Substitutions in an antibody Fv modelled against cytochrome C biogenesis protein CcdA

The target was cytochrome C biogenesis protein CcdA: MEKSNELRIVFVTTANFENARQISKILVTEKLAACCSIMQNVTSIFGWEGTIHERNEYMIFIKTSEKRLSELEERIKEMHSDDVPEIISLNIDKSSDSYMQWLLQCTS

The starting Fv, numbered sequentially along each chain, was: VH: QVQLVESGGGVVQPGRSLRLSCAASGFTFSEYFMHWVRQAPGKGLEWVALIWLDGEFKYYSDSVKGRFTISRDNSKNTLYLQLKSLRPDDTAVYYCVGSTFEGTSLVFDHWGQGTLVTVSS VL: DIQMTQSPSSLSASIGDRVTITCRASRHIYKYLNWYQHKPGRAPKLLIYEASKLYAGVPSRFSGSGSGTDFTFTISSLQPEDFATYYCQQGSLDRTAFGGGTKVDIK

Backbone model:
Amino acid sequence: MEKSNELRIVFVTTANFENARQISKILVTEKLAACCSIMQNVTSIFGWEGTIHERNEYMIFIKTSEKRLSELEERIKEMHSDDVPEIISLNIDKSSDSYMQWLLQCTS
Amino acid sequence: QVQLVESGGGVVQPGRSLRLSCAASGFTFSEYFMHWVRQAPGKGLEWVALIWLDGEFKYYSDSVKGRFTISRDNSKNTLYLQLKSLRPDDTAVYYCVGSTFEGTSLVFDHWGQGTLVTVSS
Amino acid sequence: DIQMTQSPSSLSASIGDRVTITCRASRHIYKYLNWYQHKPGRAPKLLIYEASKLYAGVPSRFSGSGSGTDFTFTISSLQPEDFATYYCQQGSLDRTAFGGGTKVDIK
């Protein structure tokens, strides 16, 4: 497992599976992401305007590089159906060397 | 050797429908994102619609959304545009266009010669 | 839809002149801007892609620069075959737009 500061996971939620698929396909094709994985049947529980909300939605796990992160965020905001979409990122501390090289090449 | 040949243009009344076709040859059609681009008389180029290589996603300009339908048949190397609820401001030459990535930029590589659609009463 | 504002809309120039055309995007589009030449009765030709890269077979007198929202296209020394309408174009897989065009006429 090789250490790198260049790899990121980005999480995005959307209420619509087709929106998740379109976002994912565009990001990979434009080389803003190496891979997008869509998790279905995500129950989100959150507070909004003084009440507790619950909704079923989709989560996109996006593997990308740090250098693409700003452009990736802007692109997601352009394509996302929500006015204030949930977009968060985490560092990938370590990965296999071959996976790291592949991810960086995909987002070069 | 690359050719895109549009057909199906003509004169129609407002509110009517028309179907445009584009026959492709000299390149691998299934590897291209396909578009329709139009040019009204005395005006500039206006992008109309886009369809992905496999037809999975379709995108439209706001001016035609809900009225026009783009489609493709990769087995026949043919692109289509169904124009419904036509208006006089849809009068234009309609170009069939193929695009691919050059580096990281989507570029319009292959253009047809256009087919004229005139919408008038 | 993204809006591309191109200026000037027309210009007159002599053979040998330096010609400059500008294009401004309504949103940040990084370097995803192309330039095309269009002559009446002909298909548009790609000249510049990725804001500044010269397409294969295009003469070196054509150049482009810029990123973000402001872009410039230049013909360093105008030739007789360069009288045409020029368009900037932003291309994405879910949206695209052309500028209004710049007609370059002989003076």

All structures and binding outcomes were predicted from models of the interface, not measured.

Step 1 combined heavy-chain Phe57→Val + light-chain Leu93→Trp. Phe57 had rested against target Arg21, Gln22 and Lys25, and Leu93 against target Thr29 and Glu30, with a backbone hydrogen bond to the latter. The predicted grip loosened sharply relative to the baseline, the best design so far, which only an improvement replaced. No reliable pose emerged to explain the loss.

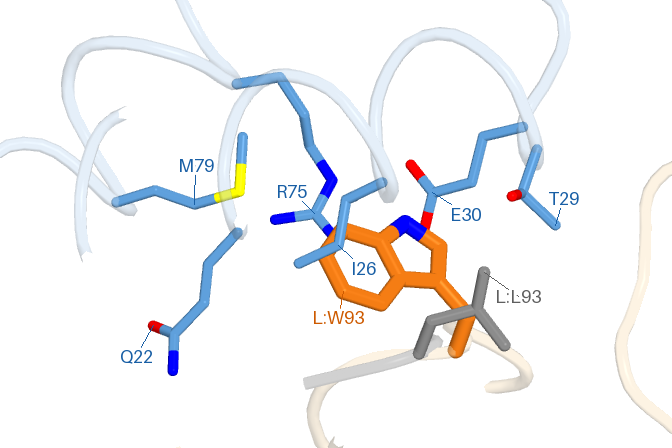
Light-chain Leu93→Trp is overlaid on the baseline pose near target Thr29 and Glu30, with the old side chain gray, the new one orange and target residues blue. Dashes in these pictures mark polar contacts in a single prediction; only those that persist from model to model count as bonds in the text.

Step 2 made heavy-chain Glu56→Trp + heavy-chain Tyr59→Leu + light-chain Leu93→Tyr. Glu56 had formed salt bridges with target Arg21 and Lys25, while Tyr59 grazed target Gln22 and Ile26. With these substitutions, the Fv was predicted to grip far worse. Its placement was uncertain, but losing an acid beside basic residues plausibly contributed.

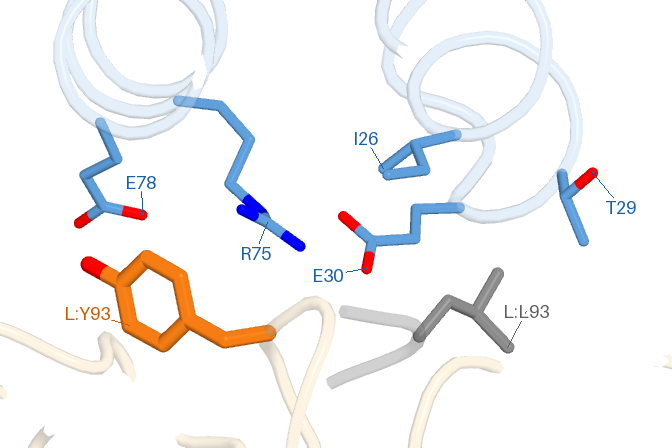
Light-chain Leu93→Tyr is overlaid near target Thr29 and Glu30.

Step 3 introduced light-chain Leu93→Ile + Asp94→Leu. Asp94 had touched target Ile26 and paired with Arg75, despite lying near the target's like-charged Glu30. This variant underperformed the baseline in the model. It had no dependable pose, although leucine could not have preserved the salt bridge.

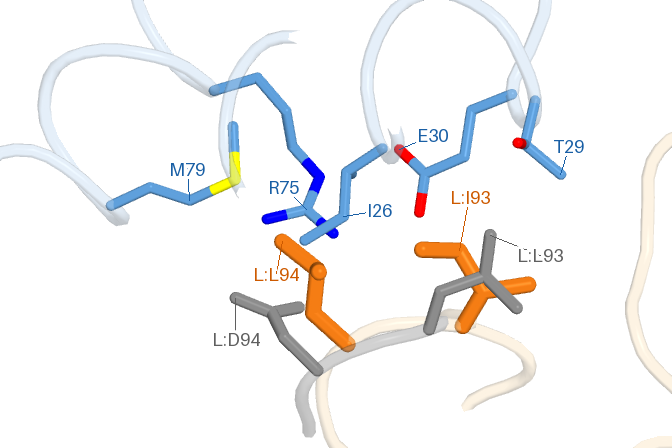
Light-chain Leu93→Ile + Asp94→Leu is overlaid near target Ile26, Glu30 and Arg75.

Step 4 tested heavy-chain Tyr59→Thr + light-chain Tyr30→Trp + light-chain Leu93→Gly. Tyr30 had lain against target Glu71 and Glu74, hydrogen-bonding to the latter. Predicted affinity came out far behind the baseline. The new contacts were unresolved, though glycine would have forfeited the leucine's side-chain packing.

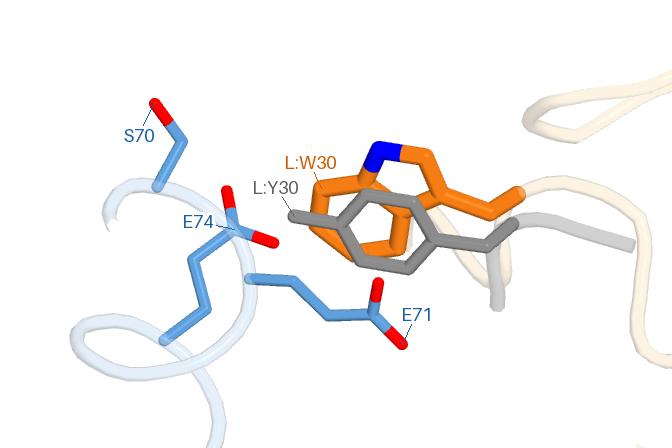
Light-chain Tyr30→Trp is overlaid near target Ser70, Glu71 and Glu74.

Step 5 comprised heavy-chain Phe101→Leu + light-chain Tyr32→Glu + light-chain Leu93→Ile. Phe101 had contacted target Thr29 and Glu30, and Tyr32 had packed and hydrogen-bonded with target Glu71. The computed change in binding was a large decrease. No pose was trustworthy, but the new glutamate may have repelled Glu71.

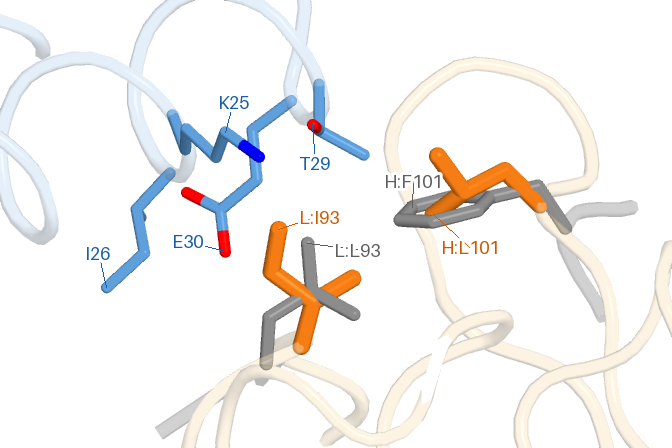
Light-chain Leu93→Ile + heavy-chain Phe101→Leu is shown with target Thr29 and Glu30.

Step 6 made heavy-chain Tyr59→Phe + light-chain Ser92→Ala + light-chain Asp94→Ser. Ser92 had only brushed target Glu30 and Arg75. The modelled grip loosened greatly. The Fv could not be placed reliably, and loss of the salt bridge to Arg75 was again a possible cause.

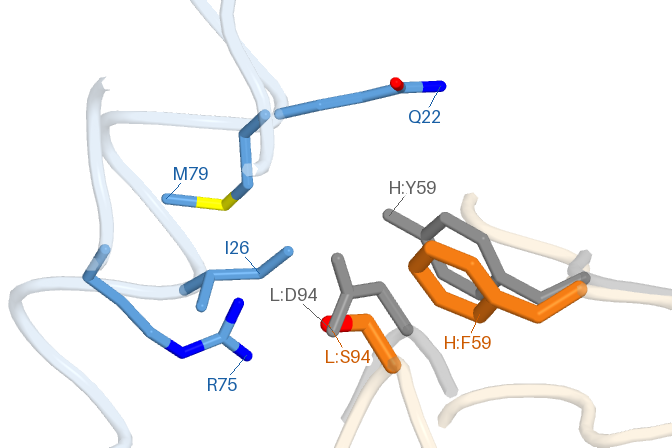
Light-chain Asp94→Ser + heavy-chain Tyr59→Phe is overlaid near target Gln22, Ile26 and Arg75.

Step 7 combined heavy-chain Phe57→Tyr + light-chain Ser92→Leu + light-chain Asp94→Leu, at sites facing the target's Arg21–Ile26 stretch and Arg75. With these, the Fv was expected to grip far worse. No clear pose resulted, though leucines may have been poor neighbours for the charged Arg75.

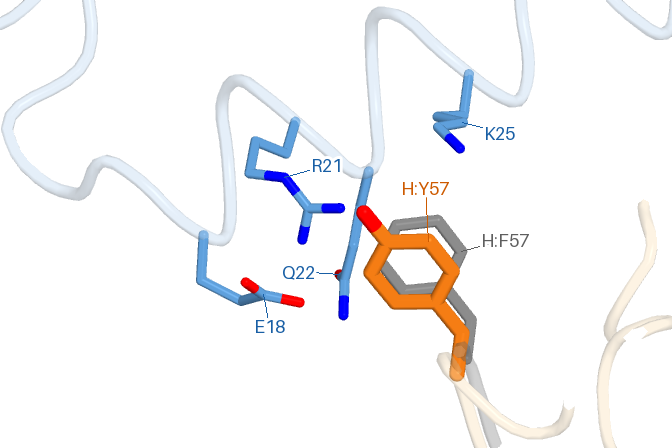
Heavy-chain Phe57→Tyr is overlaid near target Arg21, Gln22 and Lys25.

Step 8 introduced heavy-chain Phe57→Arg + heavy-chain Tyr59→Phe + light-chain Leu93→Tyr, replacing residues that lined the target's Arg21–Glu30 helix. The variant was predicted to underperform the baseline by a wide margin. Its geometry was unsettled, but arginine risked repulsion from target Arg21 and Lys25.

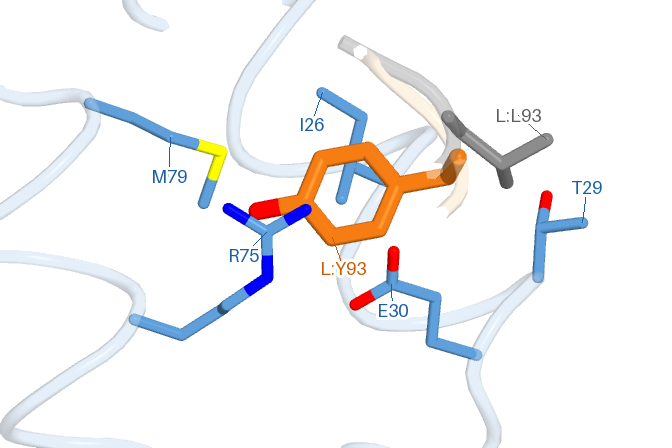
Light-chain Leu93→Tyr is overlaid near target Ile26, Thr29 and Glu30.

Step 9 tested heavy-chain Glu56→Val + heavy-chain Phe57→Met + light-chain Ser92→Val. Both heavy-chain residues had engaged target Arg21 and Lys25. Computed affinity fell far behind the baseline. Without a credible pose, the missing salt bridges were only a plausible explanation.

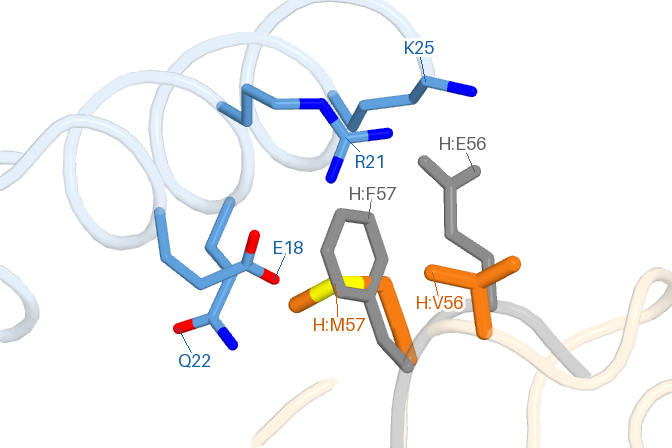
Heavy-chain Glu56→Val + Phe57→Met is overlaid near target Arg21, Gln22 and Lys25.

Step 10 applied light-chain Tyr32→His + Asp94→Tyr, still to the starting design. Tyr32 had contacted target Glu71, and Asp94 target Ile26 and Arg75. Predicted binding was essentially unchanged, and neither substitution was kept. His32 preserved the packing and hydrogen bond, while Tyr94 lay against target Ile26, Glu78 and Met79. Light-chain Arg95 no longer sat near target Arg75, so added packing and reduced repulsion may have offset the lost salt bridge.

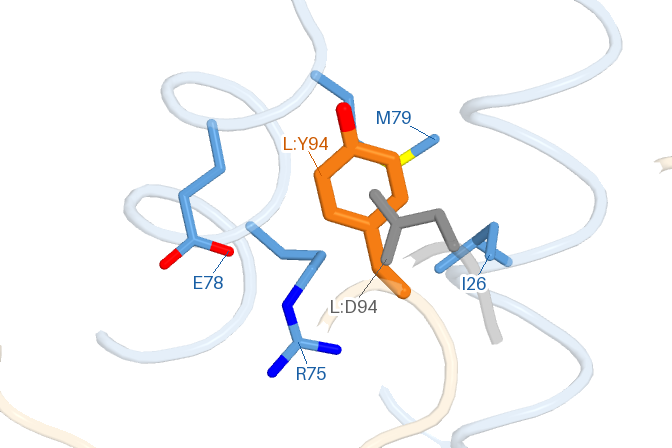
Light-chain Asp94→Tyr is shown with target Ile26, Arg75, Glu78 and Met79.

Step 11 made heavy-chain Phe57→Met + heavy-chain Thr104→Leu + light-chain Tyr30→Phe. Thr104 had scarcely reached target Arg68, whereas Phe57 and Tyr30 had packed around target Gln22 and Glu74, respectively. The predicted grip tightened, and this variant became the baseline. Met57 contacted target Gln22, Lys25 and Ile26, Leu104 reached target Lys31, and Phe30 covered target Ser70, Glu71 and Glu74 without the hydrogen bond. Heavy-chain Trp52 also gained contact with target Thr29. Better nonpolar packing, partly against the carbon stems of charged residues, probably helped, although no substitution was isolated.

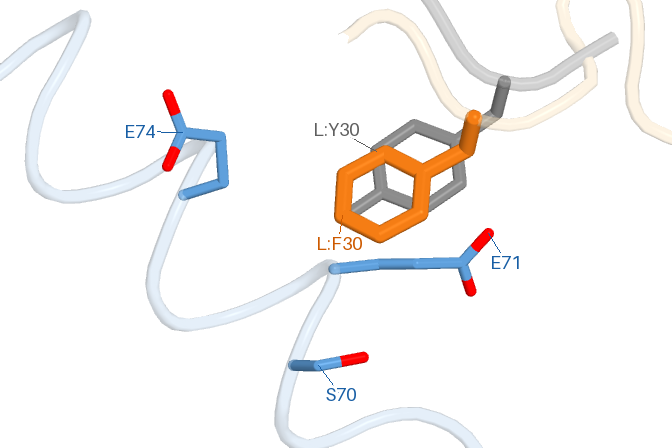
Light-chain Tyr30→Phe is shown with target Ser70, Glu71 and Glu74.

Step 12 combined heavy-chain Leu104→Tyr + light-chain Ser92→Thr, altering the contact with target Lys31 and the glancing approach to target Glu30 and Arg75. With this pair, the modelled Fv gripped far worse. No reliable pose was obtained, leaving crowding by either larger residue a conjecture.

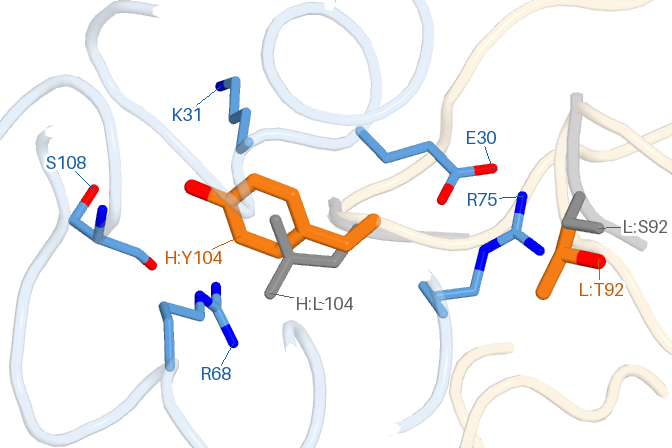
Heavy-chain Leu104→Tyr + light-chain Ser92→Thr is overlaid near target Glu30, Lys31 and Arg75.

Step 13 introduced heavy-chain Glu56→Asp + light-chain Ser92→Asn. Glu56 had bridged target Arg21 and Lys25 and leaned on the former, while Ser92 had remained peripheral. The variant outperformed the baseline in the prediction and replaced it. Asp56 kept the salt bridges without the packing, and Asn92 settled against target Arg75. Either that new contact or the shorter, less flexible acid could have explained the gain.

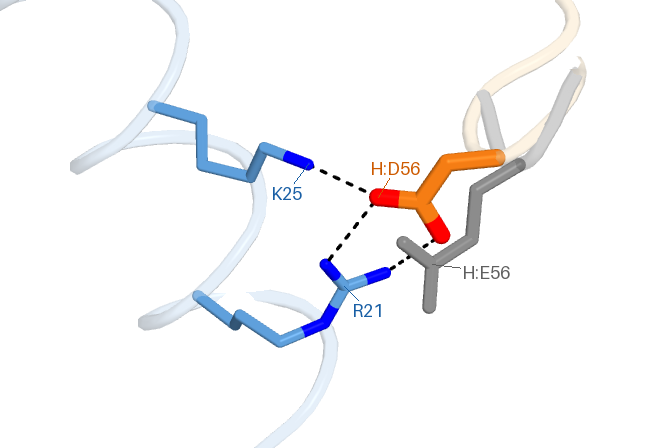
Heavy-chain Glu56→Asp is shown with target Arg21 and Lys25.

Step 14 tested heavy-chain Ser99→Gly + heavy-chain Asp109→Pro + light-chain Asp94→Asn. Only Asp94 had made steady contacts, with target Ile26 and Arg75. Predicted affinity came out behind the baseline. Asn94 still touched Ile26 but exchanged the salt bridge to Arg75 for a possibly weaker hydrogen bond. Gly99 and Pro109 made no lasting target contact.

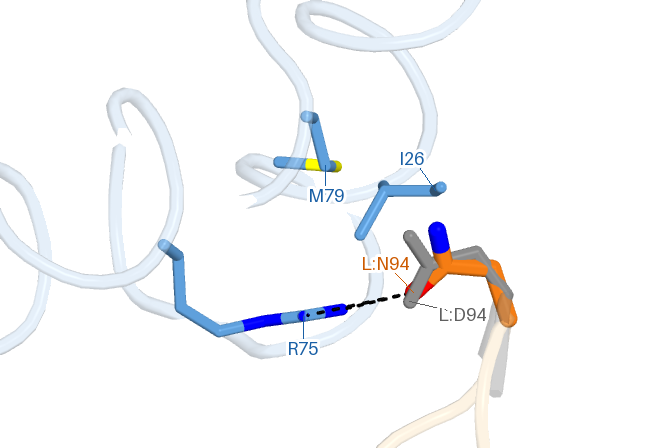
Light-chain Asp94→Asn is shown with target Ile26, Arg75 and Met79.

Step 15 comprised heavy-chain Leu53→Asn + Ser99→Gly + Asp109→Pro, all at positions without persistent target contacts. Computed binding increased, and all three were carried forward. The new residues likewise stayed off the target, but heavy-chain Asp54 gained a salt bridge to target Lys25, suggesting an indirect effect on loop shape.

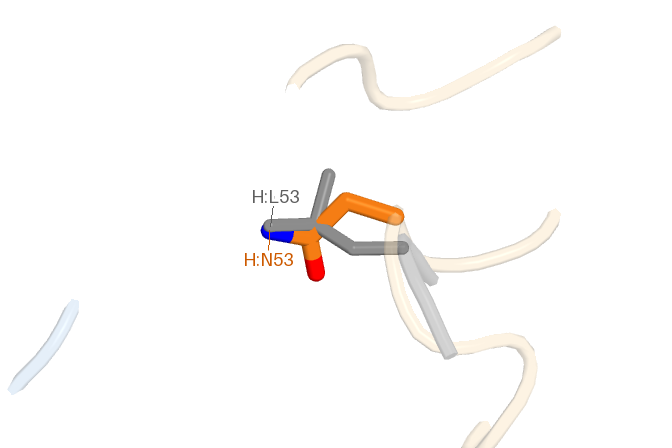
Heavy-chain Leu53→Asn is shown, with no target residue close enough to draw.

Step 16 made light-chain Gly91→Ala + Asp94→Asn. Gly91 had lacked a steady partner, while Asp94 had paired with target Arg75. The predicted grip neither tightened nor loosened, so the baseline stood. Ala91 gained no contact, and Asn94 touched target Ile26 and hydrogen-bonded to Arg75. Light-chain Arg95 traded its hydrogen bond to the backbone of target Glu78 for a salt bridge with that residue, perhaps compensating.

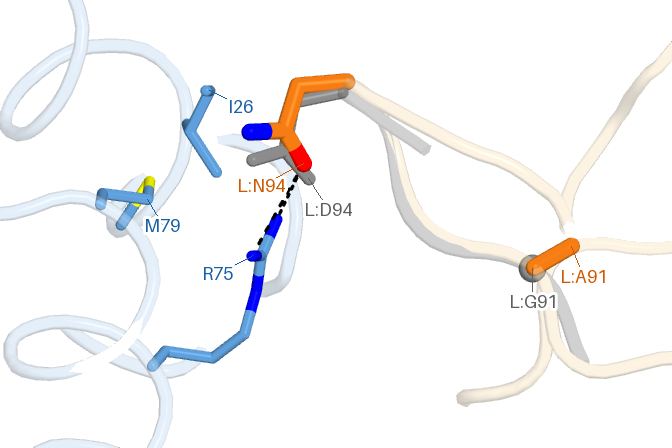
Light-chain Gly91→Ala + Asp94→Asn is shown with target Ile26, Arg75 and Met79.

Step 17 combined heavy-chain Asp54→Asn + light-chain Phe30→Asn + light-chain Tyr32→Pro. Asp54 had paired with target Lys25, and both rings had covered target Glu71. With these substitutions, the Fv was predicted to grip far worse. Asn54 and Pro32 disengaged, and Asn30 retained only Glu71. Hydrogen bonds from heavy-chain Tyr59 to target Gln22 and from light-chain Arg95 to target Glu78 also disappeared. Light-chain His28 gained packing and a hydrogen bond with target Glu74, apparently too little to compensate.

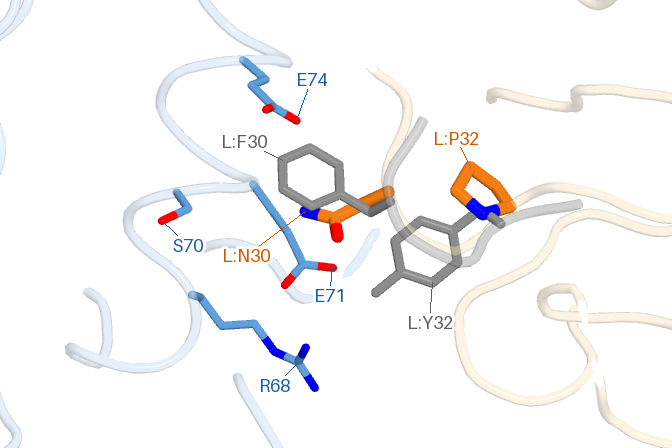
Light-chain Phe30→Asn + Tyr32→Pro is shown with target Ser70, Glu71 and Glu74.

Step 18 introduced heavy-chain Leu104→Phe + light-chain Phe30→Pro + light-chain Arg95→Lys. On the target, Leu104 had touched Lys31, Phe30 had spanned Ser70, Glu71 and Glu74, and Arg95 had held Glu78. The variant underperformed the baseline in the model. Phe104 added target Arg68 and Ser108, but Pro30 kept only Glu71 and Lys95 had no stable contact. Those light-chain losses probably outweighed the extra packing.

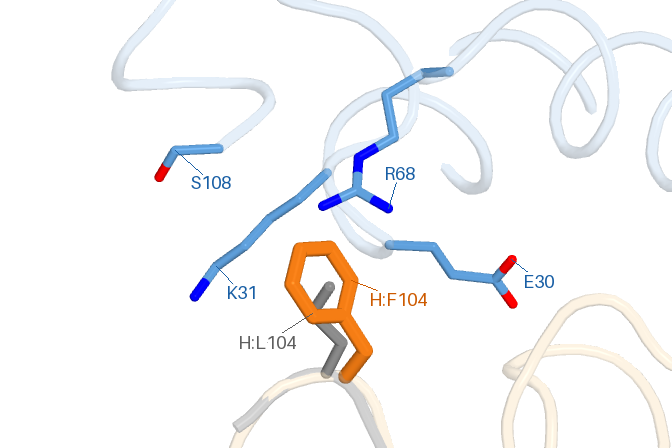
Heavy-chain Leu104→Phe is shown with target Lys31, Arg68 and Ser108.

The best design carried the substitutions of steps 11, 13 and 15. It was predicted to bind far better than the start, with moderate confidence in its interface, and its sequence was: VH: QVQLVESGGGVVQPGRSLRLSCAASGFTFSEYFMHWVRQAPGKGLEWVALIWNDGDMKYYSDSVKGRFTISRDNSKNTLYLQLKSLRPDDTAVYYCVGGTFEGLSLVFPHWGQGTLVTVSS VL: DIQMTQSPSSLSASIGDRVTITCRASRHIFKYLNWYQHKPGRAPKLLIYEASKLYAGVPSRFSGSGSGTDFTFTISSLQPEDFATYYCQQGNLDRTAFGGGTKVDIK

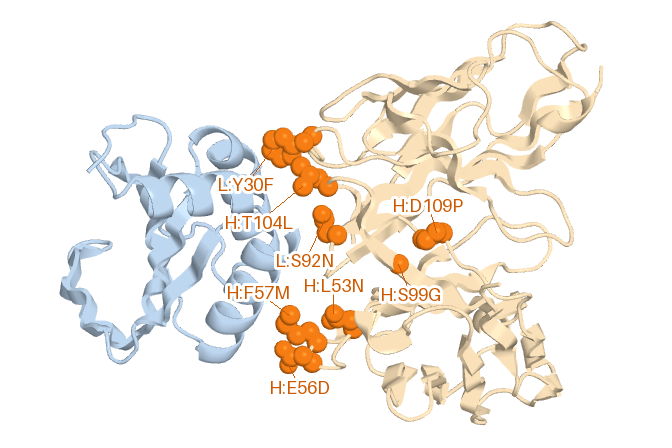
The final complex is shown with the target pale blue, the Fv pale orange and the substituted side chains as orange spheres.

Overall, the predictions favored acids at heavy-chain 54 and 56, facing target Arg21 and Lys25. They also favored hydrophobic packing along the target's Gln22–Lys31 stretch, supplied by heavy-chain Trp52, Met57, Phe101 and Leu104 and light-chain Leu93. Against the target's Ser70–Met79 stretch, the preferred light chain had aromatic rings at 30 and 32, the latter able to hydrogen-bond to Glu71. It placed Asn92 and Asp94 at target Arg75 and Arg95 at target Glu78, although tyrosine or asparagine at 94 was tolerated in some combinations.

The predictions disfavored variants that neutralized heavy-chain 54 or 56, removed the light-chain aromatic rings, replaced light-chain Leu93, or put aliphatic residues or threonine at light-chain 92. Because every step changed several residues, these preferences for single positions remained inferences.